User: The target is a DM2 domain-containing protein from Pentapetalae.

Target sequence: MLQTRAEQSSQAKKSKLEDVSQNQSSDPSLLPVIISDALAKFFGTGAREMLQSEALGRVWEYIKINQLEDPLSSMVIHCDAKLQELLGCESISALGIQEMLVRHHLLKQ

Starting minibinder: SLRERAARFNMQVFYSMQAMYALDKGDREAYEQFMRKIRELAREMSERDVRHAYRVALRNFRRLMAQ

Model: All structures and outcomes here are computed rather than measured, so real binding may differ.

User: The first trial changes binder arginine 5 to tryptophan and methionine 11 to serine. What happens?

Model: Predicted binding is weaker. Both positions lie in the first helix, but neither design docks reliably, so there are no contacts to explain the loss. The starting design remains the incumbent.

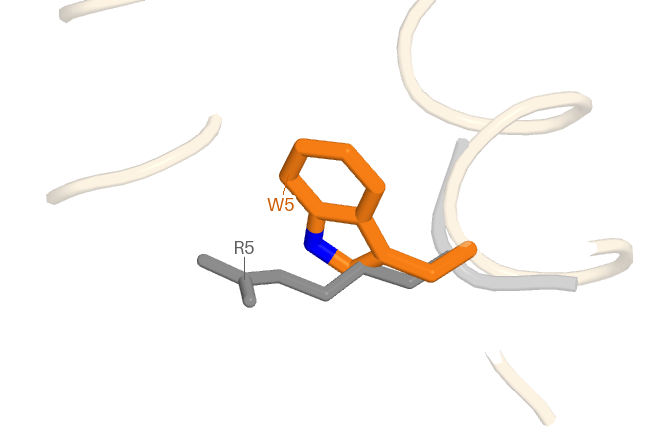
Overlay for arginine 5 to tryptophan, with old side chains gray, new ones orange and target residues blue, though none is near enough to appear here. Throughout, dashed lines are the polar contacts of just the one model drawn; some don't hold up in repeat predictions, and the text doesn't count them.

User: What about binder leucine 64 to lysine?

Model: Predicted affinity is lower, and the change is dropped. It puts a charge in place of a hydrophobic side chain in the third helix, but the binder's placement stays too uncertain to suggest a reason.

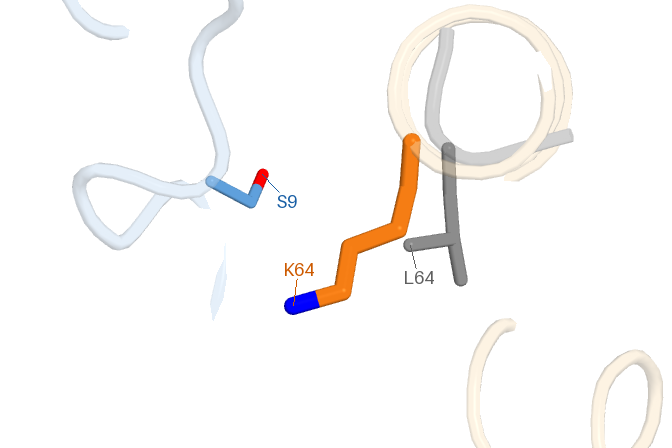
Overlay for leucine 64 to lysine, with target Ser9.

User: And binder asparagine 10 to histidine, together with tyrosine 54 to arginine?

Model: Predicted binding is much stronger, and this becomes the incumbent. The binder now docks in a defined way. Its His10, in the first helix, hydrogen bonds to target Ser53 and the backbone of Pro28, while nestling against Ser29, Leu51, Gln52 and Ser53. A ring that both packs and hydrogen bonds plausibly suits this polar site. Binder Arg54, in the third helix, makes no lasting contact, but since the changes come together, neither can take sole credit.

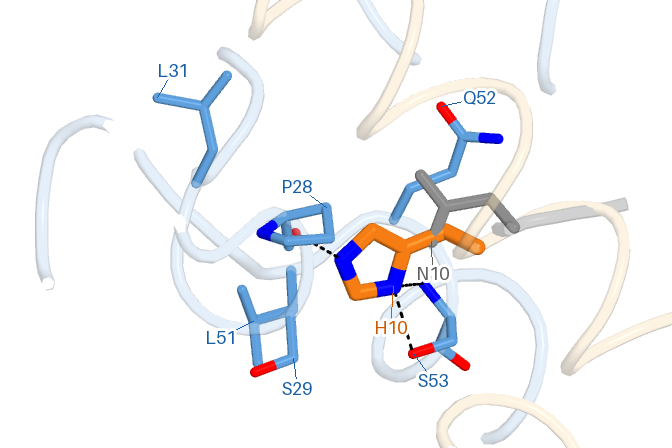
Asparagine 10 to histidine, with target Pro28, Ser29, Leu31, Leu51, Gln52 and Ser53.

User: How does binder aspartate 24 to serine fare?

Model: Predicted affinity is higher, so the serine is kept. Neither residue holds a contact from this first-helix position, suggesting an indirect effect. Elsewhere, binder His10 gains a hydrogen bond to the target's Ser29 backbone, binder Met11 meets target Leu56, and binder Tyr15 bonds to target Gln98.

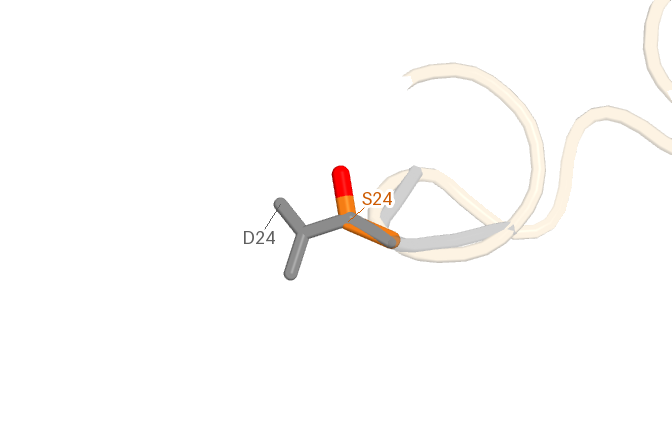
Overlay for aspartate 24 to serine, with no target residue in range.

User: What follows from binder tyrosine 15 to asparagine?

Model: It gives stronger predicted binding and joins the incumbent. The tyrosine packs against and hydrogen bonds to target Gln98, which the asparagine only grazes. However, the binder's Ala7 backbone now bonds to target Gln52, and binder Phe14 reaches target Gly57. The smaller side chain may let the first helix settle more closely.

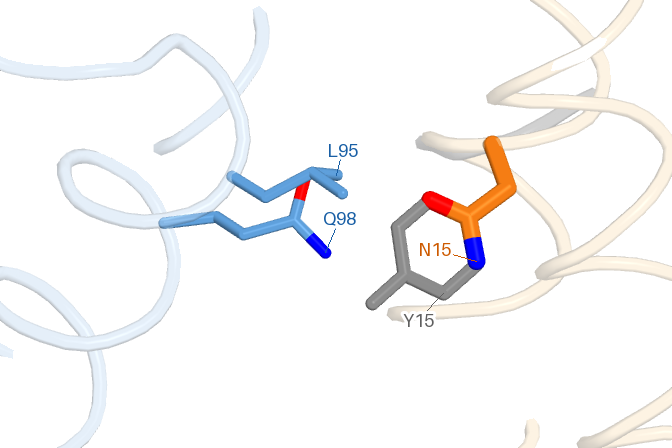
Tyrosine 15 to asparagine, with target Leu95 and Gln98.

User: Suppose binder histidine 52 goes to leucine?

Model: Predicted affinity is far lower, so the histidine stays. From the third helix it brushes target Asp27 and Ser29, while leucine brushes only Asp27. A hydrophobic group may suit those polar neighbors poorly, but such faint contacts hardly explain so large a loss.

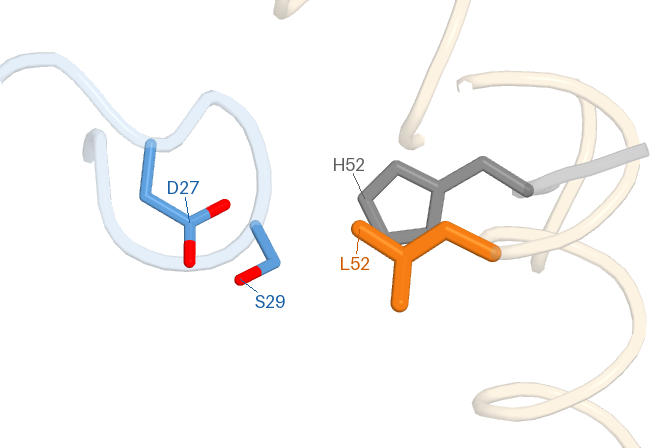
Histidine 52 to leucine, with target Asp27 and Ser29.

User: What does binder aspartate 49 to glycine do?

Model: Predicted binding is much weaker, and the incumbent stands. The third-helix aspartate lightly touches target Pro28, and glycine loses even that. Some contacts appear elsewhere, but binder Ala7, Met11 and Phe14 lose their links to target Gln52, Leu56 and Gly57, respectively. The aspartate may help maintain the binder's shape.

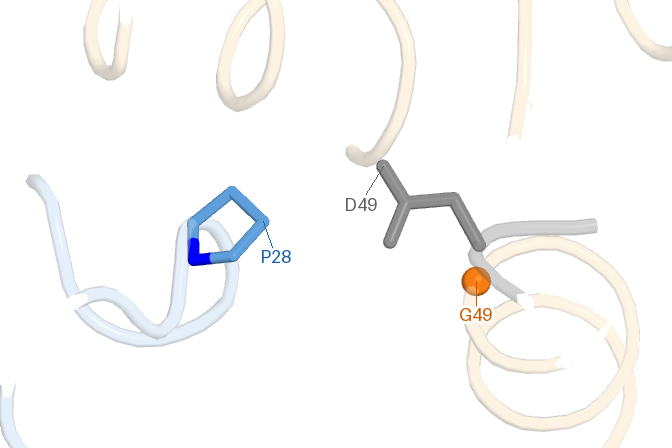
Aspartate 49 to glycine, with target Pro28.

User: And next door, binder arginine 48 to aspartate?

Model: Predicted affinity is essentially unchanged, so the incumbent keeps its arginine. Neither side chain engages the target steadily, which may be why reversing the charge is tolerated. New contacts from binder Asn15 to target Gln98 and binder Tyr21 to target Trp60 bring no net gain.

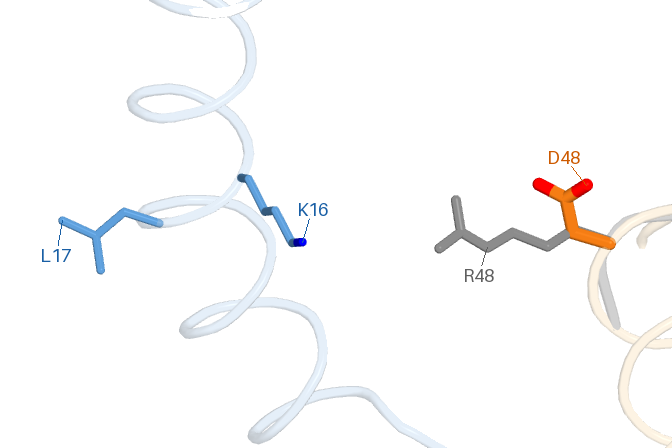
Arginine 48 to aspartate, with target Lys16 and Leu17.

User: How about binder arginine 3 to tryptophan?

Model: The result is far lower predicted affinity, and the change is discarded. Near the start of the first helix, the arginine only skims target Leu31, yet with tryptophan the binder has no reliable placement. A rigid, bulky ring may fit poorly here, though the light contact cannot establish that.

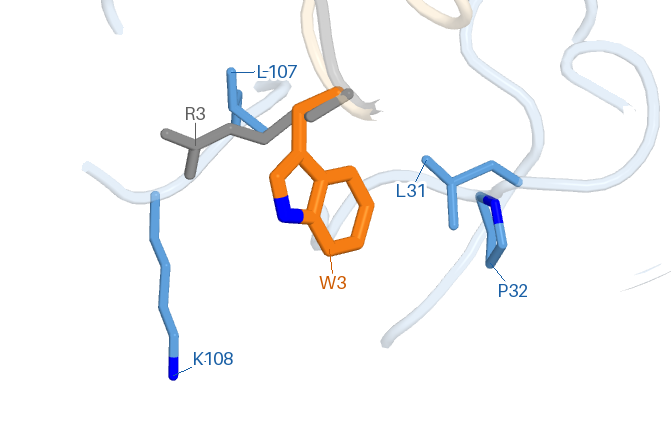
Overlay for arginine 3 to tryptophan, with target Leu31, Pro32, Leu107 and Lys108.

User: Back at binder position 49, what about aspartate 49 to phenylalanine?

Model: Predicted binding is much weaker here too, and the aspartate stays. Its slight touch on target Pro28 gives way to uncertain docking overall. Since both glycine and a large ring do badly, the position seems to need something aspartate supplies, perhaps its charge or short polar shape.

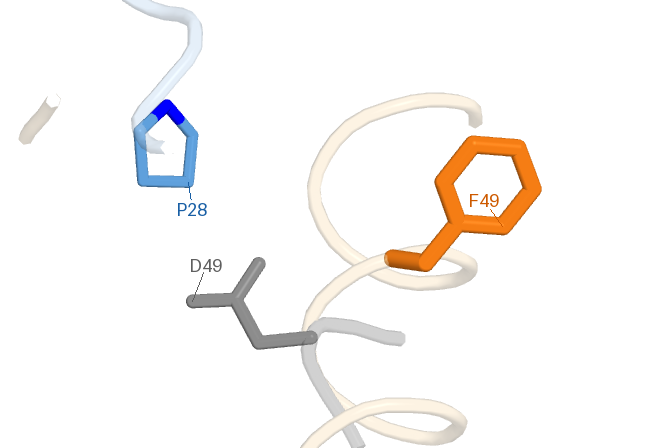
Overlay for aspartate 49 to phenylalanine, with target Pro28.

User: What happens with binder histidine 10 to phenylalanine?

Model: Predicted affinity is sharply lower, so His10 is retained. Phenylalanine cannot reproduce the hydrogen bonds to target Ser53 and the Pro28 and Ser29 backbone. It rests against target Gln52 and Leu56, and the binder shifts, gaining some contacts but pulling its Leu2, Arg5 and Met11 off target Ser26, Pro28 and Leu56. The site appears to need the histidine's polar atoms as well as its ring.

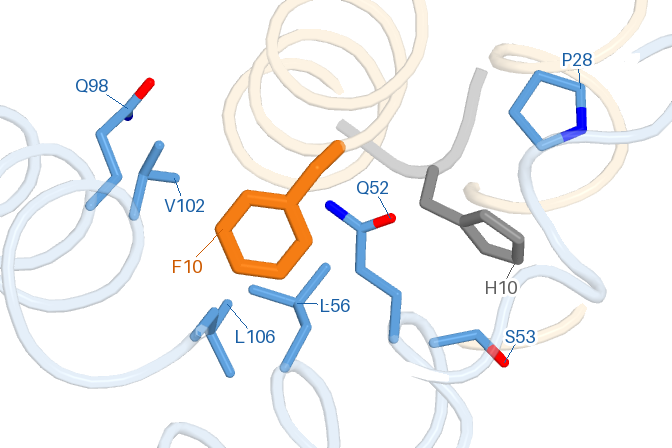
Histidine 10 to phenylalanine, with target Pro28, Gln52, Ser53, Leu56, Gln98, Val102 and Leu106.

User: And binder aspartate 27 to tyrosine?

Model: This makes predicted binding far weaker and is not adopted. The aspartate, in the loop after the first helix, hydrogen bonds to target Ser74. With tyrosine, no dependable docking remains. A short hydrogen bond acceptor probably fits beside that serine better than a long aromatic group.

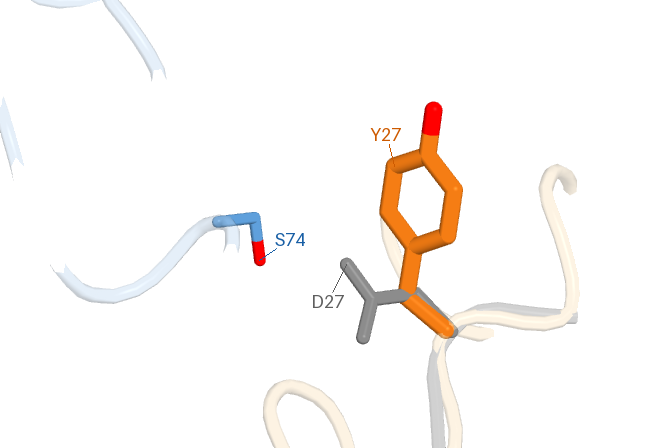
Overlay for aspartate 27 to tyrosine, with target Ser74.

User: What comes of binder glutamine 33 to methionine?

Model: Predicted affinity is lower, leaving the incumbent in place. Glutamine lies against target Met75 from the second helix, and methionine touches both Met75 and Leu95. Meanwhile, binder Phe34 loses its own contact with target Met75, so the added hydrophobic contact may come at a neighbor's expense.

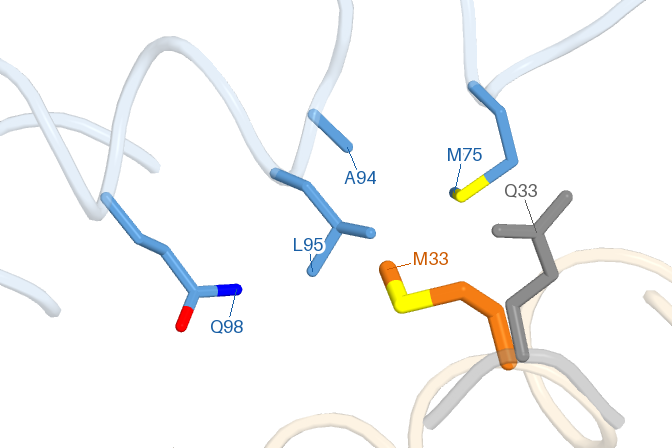
Glutamine 33 to methionine, with target Met75, Ala94, Leu95 and Gln98.

User: How does binder tyrosine 21 to arginine turn out?

Model: Much weaker binding is predicted, and the tyrosine stays. Its ring lies against target Lys64 from the first helix, whereas the arginine variant finds no settled position. Replacing a flat packing surface with a positive charge beside a lysine is plausibly unfavorable.

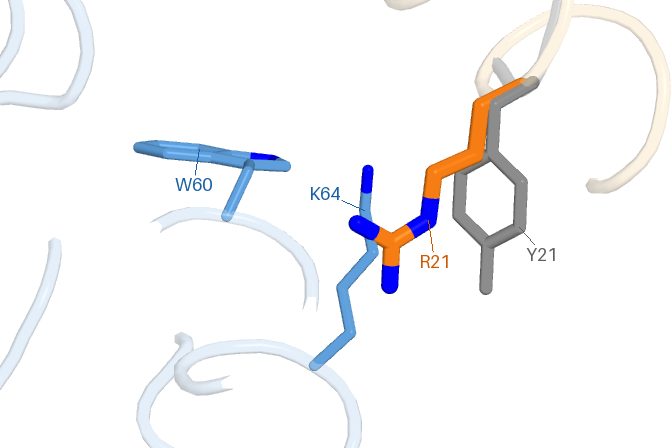
Overlay for tyrosine 21 to arginine, with target Trp60 and Lys64.

User: What about binder glutamine 18 to methionine?

Model: Predicted affinity is higher, making this the incumbent. Both first-helix side chains contact target Trp60, and methionine gives up the hydrogen bond to target Lys64. Its nonpolar chain likely suits the tryptophan ring better. A few contacts elsewhere disappear, while binder Met11, Asn15 and Tyr21 gain contacts with target Val102, Gln98 and Trp60, respectively.

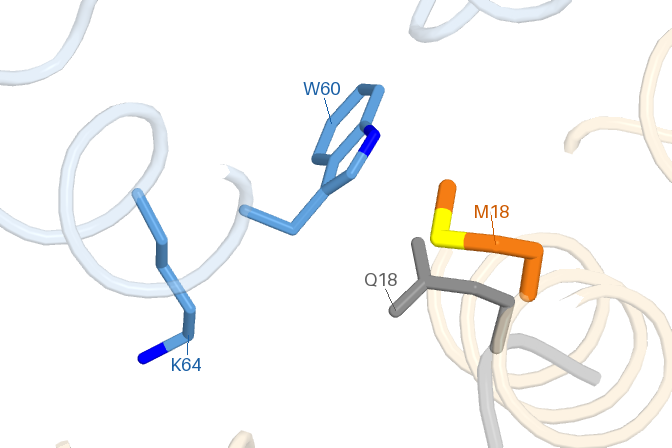
Glutamine 18 to methionine, with target Trp60 and Lys64.

User: And binder tyrosine 21 to arginine combined with lysine 25 to arginine?

Model: Predicted binding is far weaker, and neither change is kept. Binder Arg21 forms a salt bridge with target Glu69, but loses the tyrosine's hydrogen bond there and its packing on Trp60, Lys64 and Glu69. Binder Lys25 bridges to target Glu69 and touches Ser74, while Arg25 scarcely reaches Glu69. Binder Arg59 and Arg63 also lose their salt bridges to target Glu54. Arg21 does badly alone in the earlier design, so Arg25's share is unclear.

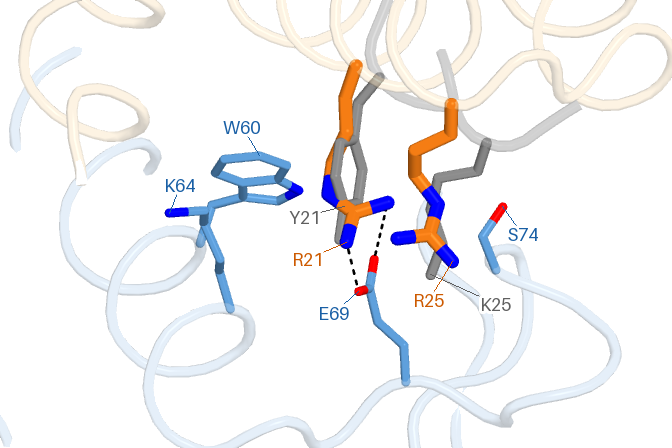
Tyrosine 21 to arginine and lysine 25 to arginine, with target Trp60, Lys64, Glu69 and Ser74.

User: What is the effect of binder phenylalanine 14 to asparagine?

Model: Predicted affinity is much lower, so Phe14 remains. From the middle of the first helix, it presses against target Leu56, Trp60 and Gln98. With asparagine, docking becomes uncertain, probably because a small polar group cannot cover this largely hydrophobic patch.

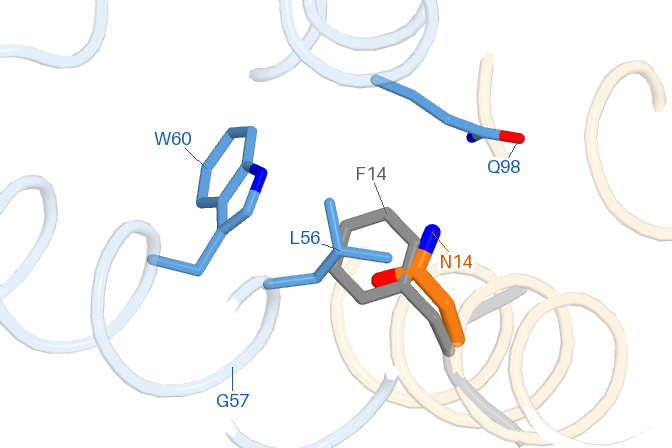
Overlay for phenylalanine 14 to asparagine, with target Leu56, Gly57, Trp60 and Gln98.

User: Suppose binder methionine 18 goes to alanine?

Model: Predicted binding is weaker, and the incumbent holds. Alanine no longer reaches target Trp60, and binder Met11 loses target Leu56. Binder Arg3 and Arg5 also lose hydrogen bonds to the target backbone, although binder Gln67 gains one to target Glu61. With methionine ahead of both glutamine and alanine, this position seems to favor length and nonpolar character together.

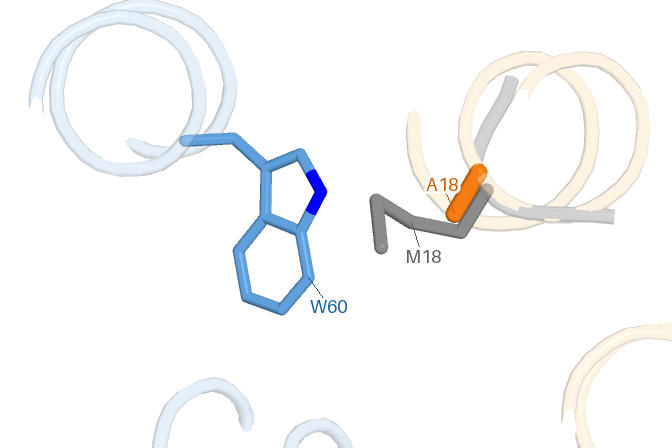
Methionine 18 to alanine, with target Trp60.

User: And binder leucine 64 to phenylalanine?

Model: Predicted affinity is about the same, so the leucine stays. Both residues lie against target Glu61 and Lys64, and phenylalanine adds contact with Trp60 and a backbone hydrogen bond to that lysine. However, binder Tyr21, Phe34 and Arg59 lose contacts with target Trp60, Met75 and Glu54, respectively, which may cancel the gain.

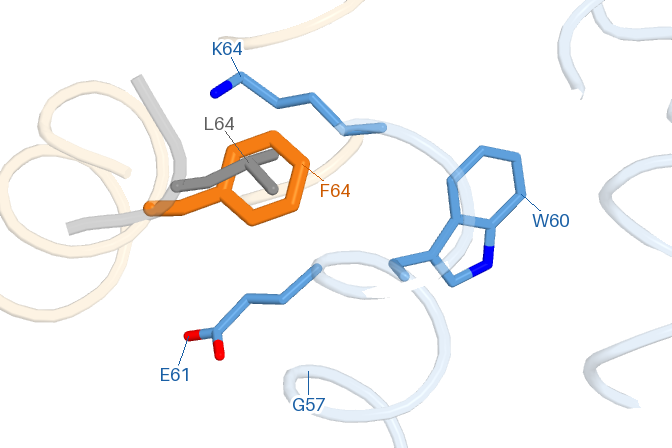
Leucine 64 to phenylalanine, with target Gly57, Trp60, Glu61 and Lys64.

User: Which design is best overall?

Model: The incumbent carrying asparagine 10 to histidine, tyrosine 15 to asparagine, glutamine 18 to methionine, aspartate 24 to serine and tyrosine 54 to arginine. Its predicted binding is far stronger than the starting design's, and its interface is modelled with confidence.

Its sequence: SLRERAARFHMQVFNSMMAMYALSKGDREAYEQFMRKIRELAREMSERDVRHARRVALRNFRRLMAQ

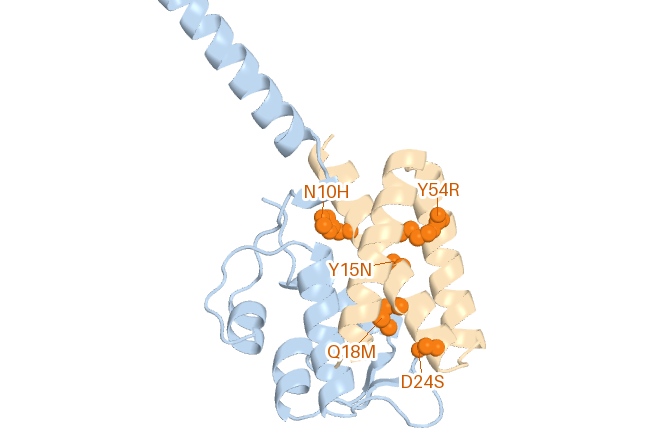
The whole final complex, with the target pale blue, the binder pale orange and side chains that differ from the start as orange spheres.

User: What does this target want from a binder?

Model: The predictions favor a first helix that combines polar anchors with hydrophobic packing. Binder His10 supplies a hydrogen-bonding ring between target Pro28, Ser29 and Ser53. Binder Phe14, Met18 and Tyr21 supply aromatic or long nonpolar side chains around target Trp60, with binder Met11 beside them on target Leu56 and Val102. Near target Gln98, the binder does better with asparagine than tyrosine at position 15.

Further along, binder Lys25 pairs with target Glu69, and binder Asp27 with target Ser74. Binder Phe34 covers target Met75 and Leu95, while binder Arg59 and Arg63 meet target Glu54, though these three are not varied. Binder position 64 accepts leucine or phenylalanine.

The predictions disfavor removing the binder's hydrogen bonds at position 10, shrinking 14 or 18, placing arginine at 21 or methionine at 33, and adding bulky rings at 3, 27 or 49. They also favor keeping binder Ser24, Asp49 and His52, which matter despite having little or no contact with the target.